Researcher: The target is a DUF2314 domain-containing protein from an unclassified Caudoviricetes virus, possibly just one domain of it: MLRQKISFINGEEMNRLHPATFEIPSENFRRNVPDGAYVKVGLKKEGEMSERFWAKVTKSRVVDGNIRYEAEVSNDLVFYNYKFGDKIGFGPENVLGYTEN

The starting binder is this nanobody: QVQLQESGGGLVQAGGSLTLSCAVSGLRVSRFDMGWFRQAPGKEREFVAAINAPGGRTYYTDSVKGRFTISRDNAKNTVFLQMNSLKPEDTAVYYCAASSSGLLGDELPEEDVYYWGQGTQVTVSS

Computed backbone of the complex, before any changes:
């Protein structure tokens, strides 16, 4: 049995495909998430439930011209094996939402 | 295994108050987005209130703002809904809800709810 690959949901792609029903934050926000902000990201795996969760952005950097965020998982998860406090990395295309402070 | 057990429902006169409780086992209420939904007879279930995991920020549907307050007691692993100034249109079965991911905008979408309670009836008489 081939191992299915877990990946972050690409919200830019999903918004392009489903603009009326899959809303995401503005590009300006997604490219300029401040340290300490909580953003929503999601994991998916073919044939499995997806799971969206909160992550606290702790650092941003530019790698080969692309913005990358380092963040901490800020929920317990149900379907995927990340733990509260785990470090994760993602880009602006993966930012699905935010909570207002 | 996760259980959400609501209590505190009942019959109350318009203008009155009730406090609903949701005792939770199998998950930590501080680590999930928690919420309340309600369903009146013959109506779709609707979002009422949520408290998100990070920071405990609260959200309410417009019809209950200023009257209802969601809160949680992490030590007792319990979520509450304080309902004041109750109206006949608040009559419904109220459901406790849990999600690992929360709020799309300022509501907890029903499709993101992973665990539901059994419901508690609230009846507001005029």
């Amino acid at each position: 049995m081939l191992r299915q690959k877990i990946s972050f949901i690409n919200g830019e792609e999903m918004n392009r495909l489903h603009p009326a029903t899959f809303e995401i934050p503005s590009e300006n926000f997604r490219r300029n998430v401040p340290d300490g902000a909580y953003v929503k990201v999601g994991l998916k795996k073919e044939g499995e439930m997806s799971e969206r969760f909160w992550a606290k952005v702790t650092k941003s950097r530019v790698v080969d011209g692309n913005i990358r965020y380092e963040a901490e998982v800020s929920n317990d998860l149900v379907f995927y094996n990340y733990k509260f406090g785990d470090k994760i990395g993602f880009g602006p295309e993966n930012v699905l939402g935010y909570t207002e402070n | 295994q996760v259980q959400l057990q609501e209590s505190g429902g009942g019959l109350v006169q318009a203008g009155g108050s009730l406090t609903l409780s949701c005792a939770v086992s199998g998950l930590r209420v501080s680590r999930f987005d928690m919420g309340w939904f309600r369903q009146a007879p013959g109506k779709e279930r609707e979002f009422v209130a949520a408290i998100n995991a990070p920071g405990g920020r609260t959200y309410y549907t417009d019809s209950v703002k200023g009257r209802f307050t969601i809160s949680r007691d992490n030590a007792k692993n319990t979520v509450f809904l304080q309902m004041n100034s109750l109206k006949p249109e608040d009559t419904a079965v109220y459901y406790c809800a849990a999600s690992s991911s929360g709020l799309l905008g300022d509501e907890l979408p029903e499709e993101d709810v992973y665990y539901w309670g059994q419901g508690t009836q609230v009846t507001v008489s005029s």

How does it sit?

Modeller: The structures and every change in binding here are computed, not measured. Numbering runs sequentially along each chain, with no antibody scheme. The binder's CDR1 meets the target's N75, D76, V78 and F84 in a loop region and reaches the strand residue W54. CDR2 lies against the target's Y38, W54 and tail, T99 to N101. CDR3 runs along the target's strand from E51 to F53 and also contacts K40, N75, V78 and F79.

Researcher: The first round is S100N, in CDR3. What does the serine touch, and what happens?

Modeller: It hydrogen-bonds to the target's E51 and, through its backbone, to N75. With asparagine, predicted binding is stronger, so this becomes the baseline. The binder's N100 keeps the E51 bond, rests against N75, and bonds to the backbone of D76, while its own backbone bonds to K40. The longer amide probably bridges strand and loop better. Elsewhere, the binder's D33 gains a salt bridge with K40, and its R57 loses some contact with the target's E100.

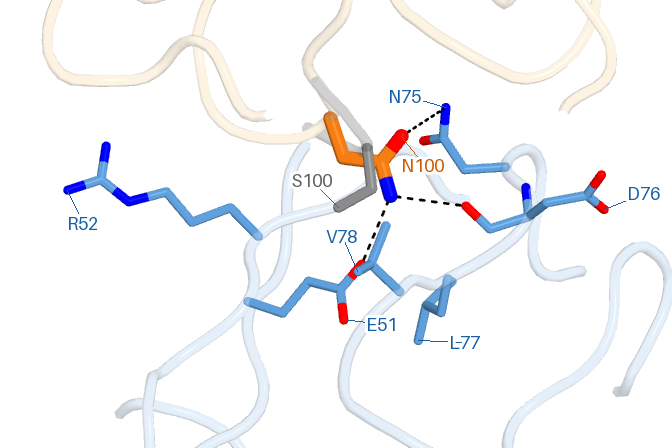
S100N beside the target's E51, N75 and D76, with the old side chain gray, the new one orange and target residues blue. Dashes in these pictures mark polar contacts in a single prediction; some don't hold up in repeat predictions, and the text doesn't count them.

Researcher: What about R31Q, in CDR1?

Modeller: The arginine forms a salt bridge with the target's D76, lies against F84, and makes backbone hydrogen bonds to N75 and D76. The mutant is much less likely to bind, by the model. Glutamine still touches all these residues, but the salt bridge and the backbone bond to D76 disappear. A neutral side chain apparently cannot replace the charge pairing.

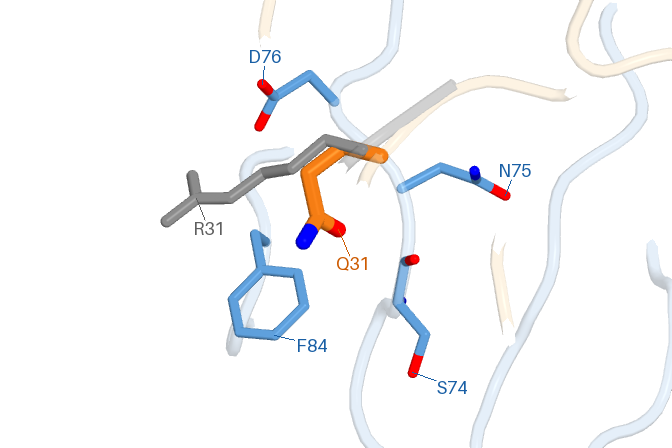
R31Q with the target's N75, D76 and F84.

Researcher: And S101W, in CDR3?

Modeller: The serine sits against the target's R52 and hydrogen-bonds to its backbone. Predicted binding becomes far weaker. Tryptophan loses the R52 contacts and makes only a backbone bond to the target's K40. Its large ring probably doesn't fit where the loop approaches the strand.

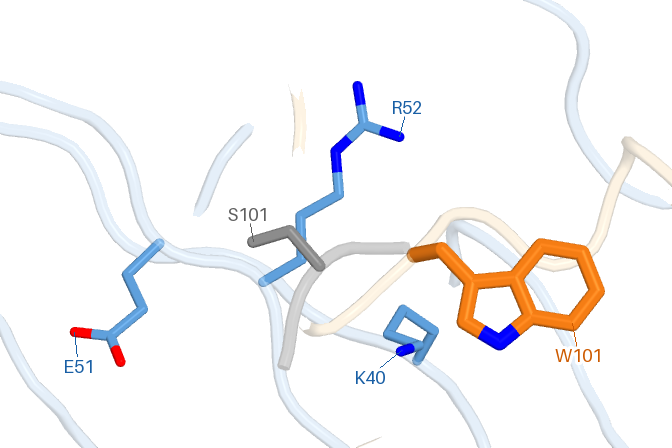
S101W with the target's K40, E51 and R52.

Researcher: How does A53L fare in CDR2?

Modeller: The alanine only grazes the target's W54, S74 and N75. Leucine weakens predicted binding, so alanine stays. The larger side chain does settle against S74 and N75, and the contacts don't explain the decline. Burying polar groups under a greasy side chain is one possibility.

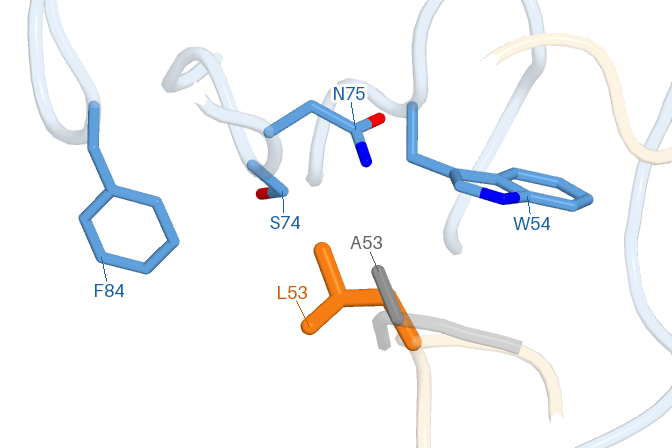
A53L with the target's W54, S74 and N75.

Researcher: Next door, what does P54E do?

Modeller: The binder's proline nestles against the target's aromatic Y38 and W54. With glutamate, the design is far less likely to bind, by the model. No reliable pose emerges, so there are no new contacts to describe. I infer that the compact, rigid proline both suits those rings and shapes CDR2.

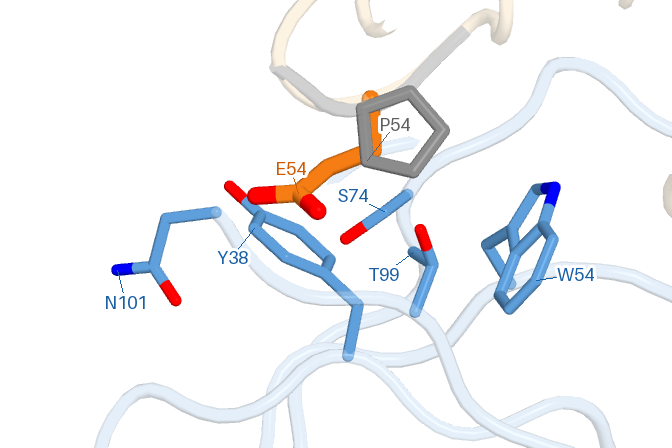
P54E, laid onto the earlier design's pose, with the target's Y38 and W54.

Researcher: And P54L at the same position?

Modeller: It replaces the same proline against Y38 and W54. Predicted binding is again much weaker, and the model cannot place the binder with confidence. Since a nonpolar replacement also fares badly, proline's shape or backbone constraint probably matters beyond its hydrophobicity.

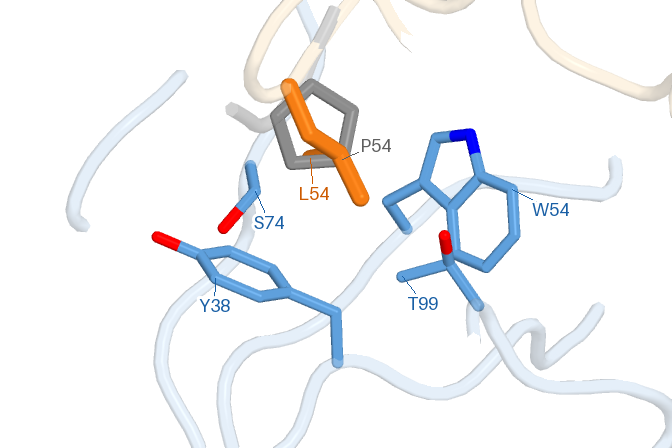
P54L with the target's Y38 and W54.

Researcher: Back in CDR3, what comes of S101Y?

Modeller: The baseline serine touches the target's R52 and bonds to its backbone. Tyrosine gives far weaker predicted binding. It still leans on R52, but the hydrogen bond is gone. As with tryptophan, bulk seems the likely problem.

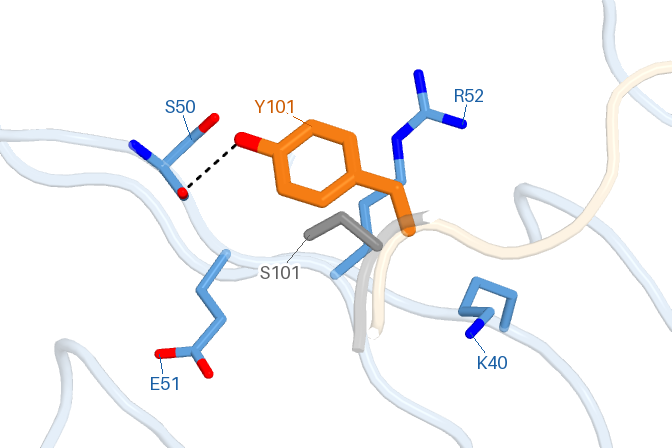
S101Y with the target's K40, E51 and R52.

Researcher: What happens with D33I, in CDR1?

Modeller: The aspartate makes a salt bridge with the target's K40 and a hydrogen bond to W54. This mutation leaves the design much less likely to bind, by the model, with no trustworthy pose. Isoleucine can make neither side-chain interaction, which suggests that the aspartate helps anchor the binder.

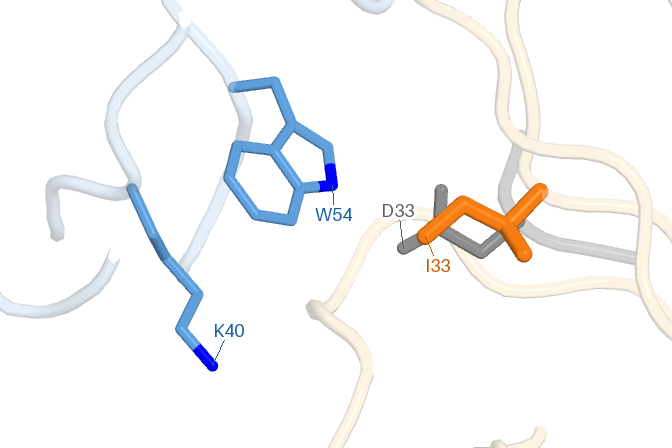
D33I with the target's K40 and W54.

Researcher: And Y114M, near the end of CDR3?

Modeller: The tyrosine covers the target's V78 and F79. Predicted binding turns out far weaker. Methionine touches V78 and E51 but loses F79. A flexible chain probably covers this hydrophobic patch less well than a broad ring.

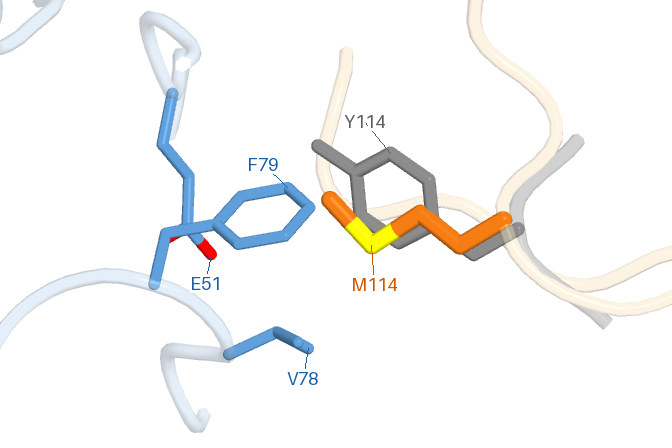
Y114M with the target's E51, V78 and F79.

Researcher: What does S101L bring?

Modeller: It removes the serine that lies beside the target's R52 and bonds to its backbone. By the model, the result is far less likely to bind. Leucine touches R52 without hydrogen-bonding, and the binder's Y114 gains contact with E51. Even a nonaromatic side chain of this size appears too large here.

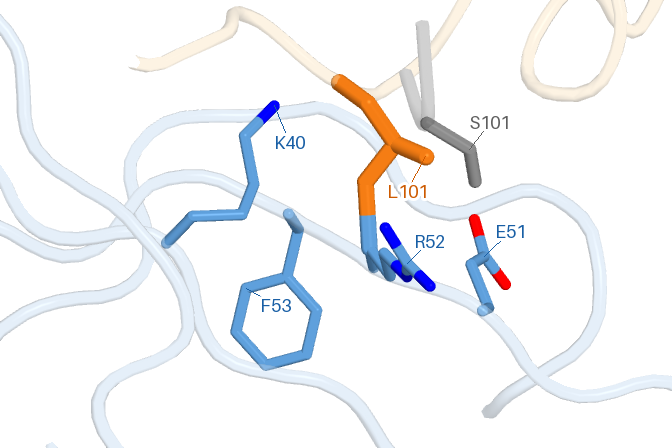
S101L with the target's K40, R52 and F53.

Researcher: How about G55I, in CDR2?

Modeller: The glycine has no consistent contact with the target. Predicted binding is stronger with isoleucine, and the baseline now carries S100N and G55I. The new side chain fits against the target's Y38, T99, E100 and N101, and the binder's R57 gains a hydrogen bond to the backbone of E100. Isoleucine probably fills unused space between the aromatic ring and the tail.

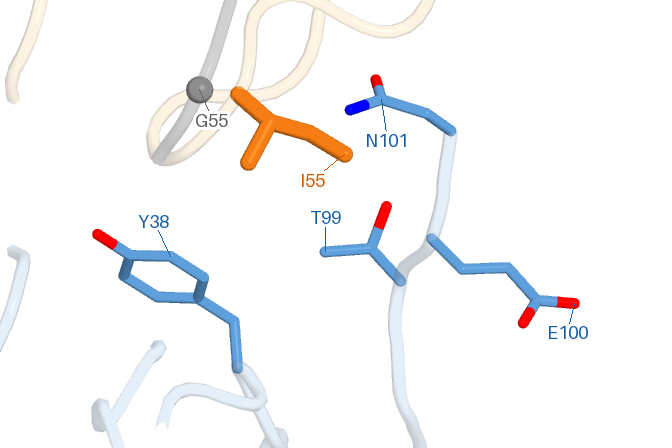
G55I with the target's Y38, T99, E100 and N101.

Researcher: Also in CDR2, what does R57D do?

Modeller: The arginine makes that bond to the backbone of the target's E100. Reversing the charge makes predicted binding much weaker. Aspartate bonds to the target's T99 instead, as does the binder's Y59. The likely costs are shorter reach and a negative charge near an acidic tail.

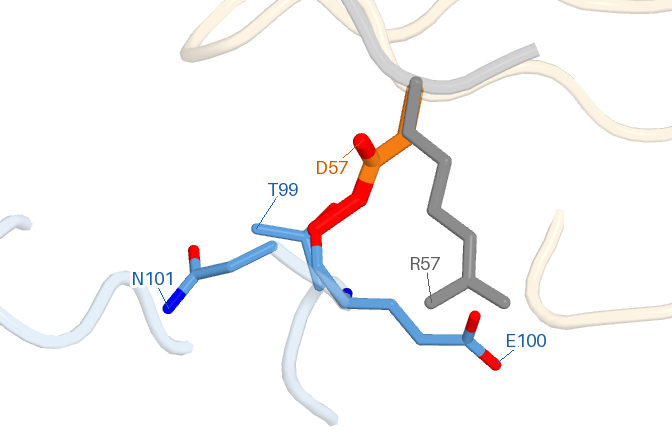
R57D with the target's T99, E100 and N101.

Researcher: How does S101Y do on this baseline?

Modeller: Here the serine touches the target's R52 and bonds to it through its own backbone, as well as bonding to the backbone of R52. The mutant is less likely to bind, by the model, though the drop is milder than before. Tyrosine retains contact and hydrogen bonding with R52, but the backbone-mediated bonds go. The ring may keep the loop from lying close to the strand.

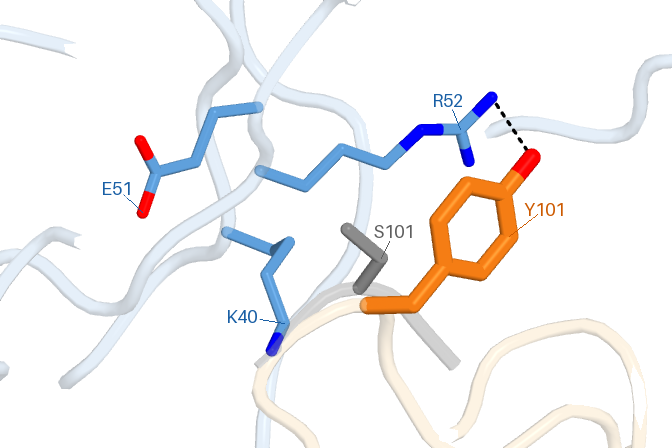
S101Y with the target's K40, E51 and R52.

Researcher: What about N100E, in CDR3?

Modeller: The binder's asparagine currently bonds to the target's N75 and the backbone of D76, and through its backbone to K40. Glutamate brings far weaker predicted binding. The K40 bond survives, but the loop contacts vanish and the new carboxylate sits close to the target's E51. Repulsion between like charges probably compounds the lost bonds.

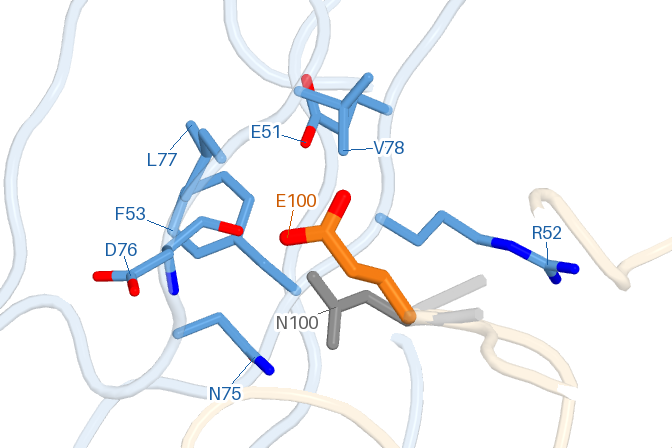
N100E with the target's E51, N75 and D76.

Researcher: And S101T?

Modeller: The serine still has its close contact and backbone-mediated bonds with the target's R52. Predicted binding is essentially unchanged, and the baseline keeps serine. Threonine rests against R52 and makes a backbone bond to K40, while the binder's Y59 bonds to the target's T99. Because the R52 bonds go without an evident penalty, a small side chain, perhaps with a hydroxyl, seems more important than those particular bonds.

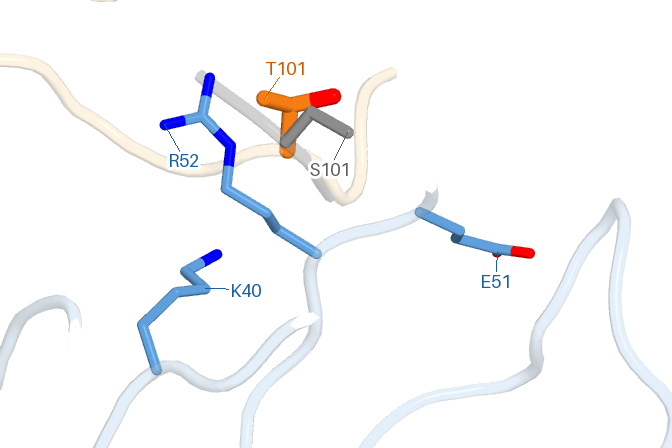
S101T with the target's K40, E51 and R52.

Researcher: In CDR1, what comes of F32Y?

Modeller: The phenylalanine lies against the target's D76 and V78. With tyrosine the design is more likely to bind, by the model, and the mutation joins the baseline. The ring keeps its contacts, and the added hydroxyl bonds to the backbone of D76. In CDR3, G102 gains a backbone bond to the target's K40, L104 meets L96, and Y114 bonds to E51. The hydroxyl probably secures the ring, though the CDR3 changes may contribute too.

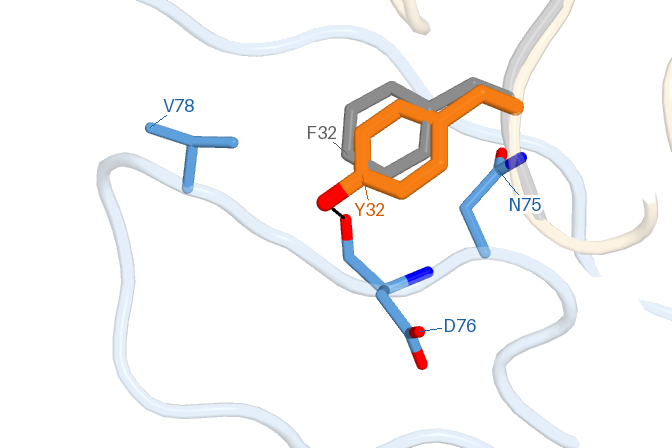
F32Y with the target's N75, D76 and V78.

Researcher: Which design comes out best overall?

Modeller: The one carrying F32Y, G55I and S100N. Its predicted binding is far stronger than the starting design's, and its modelled interface is confident. Its sequence is: QVQLQESGGGLVQAGGSLTLSCAVSGLRVSRYDMGWFRQAPGKEREFVAAINAPIGRTYYTDSVKGRFTISRDNAKNTVFLQMNSLKPEDTAVYYCAASNSGLLGDELPEEDVYYWGQGTQVTVSS

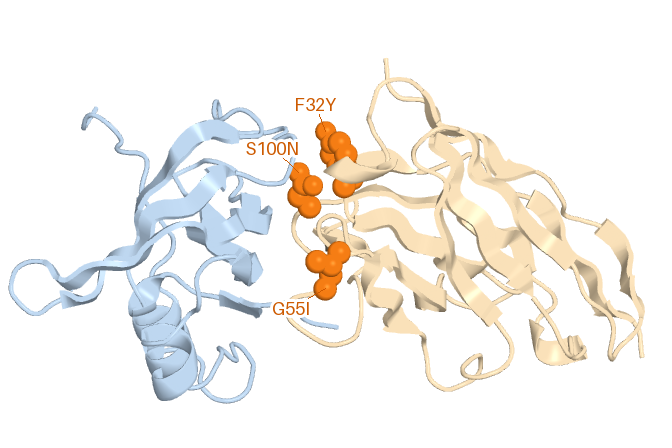
The whole final complex, with the target pale blue, the binder pale orange and the side chains that differ from the start as orange spheres.

Researcher: So what does this target want from a binder?

Modeller: In CDR1, the predictions favor arginine at 31 to pair with the target's D76, tyrosine at 32 to cover V78 and bond to the D76 backbone, and aspartate at 33 for K40 and W54.

In CDR2, they favor a small alanine at 53, proline at 54 against the target's Y38 and W54, a hydrophobic isoleucine at 55 between Y38 and the tail, and arginine over aspartate at 57, although R57 makes no steady contact in the final model.

In CDR3, they favor a neutral amide at 100 among the target's E51, N75 and D76, serine or threonine at 101 beside R52, and an aromatic ring at 114 over V78 and F79. The binder's N52, L104, D112 and Y115 also contact the target, but no round tests them.

The predictions argue against removing the charges at binder positions 31 and 33, replacing the proline at 54, putting acids at 57 or 100, and adding bulk at 53 or 101.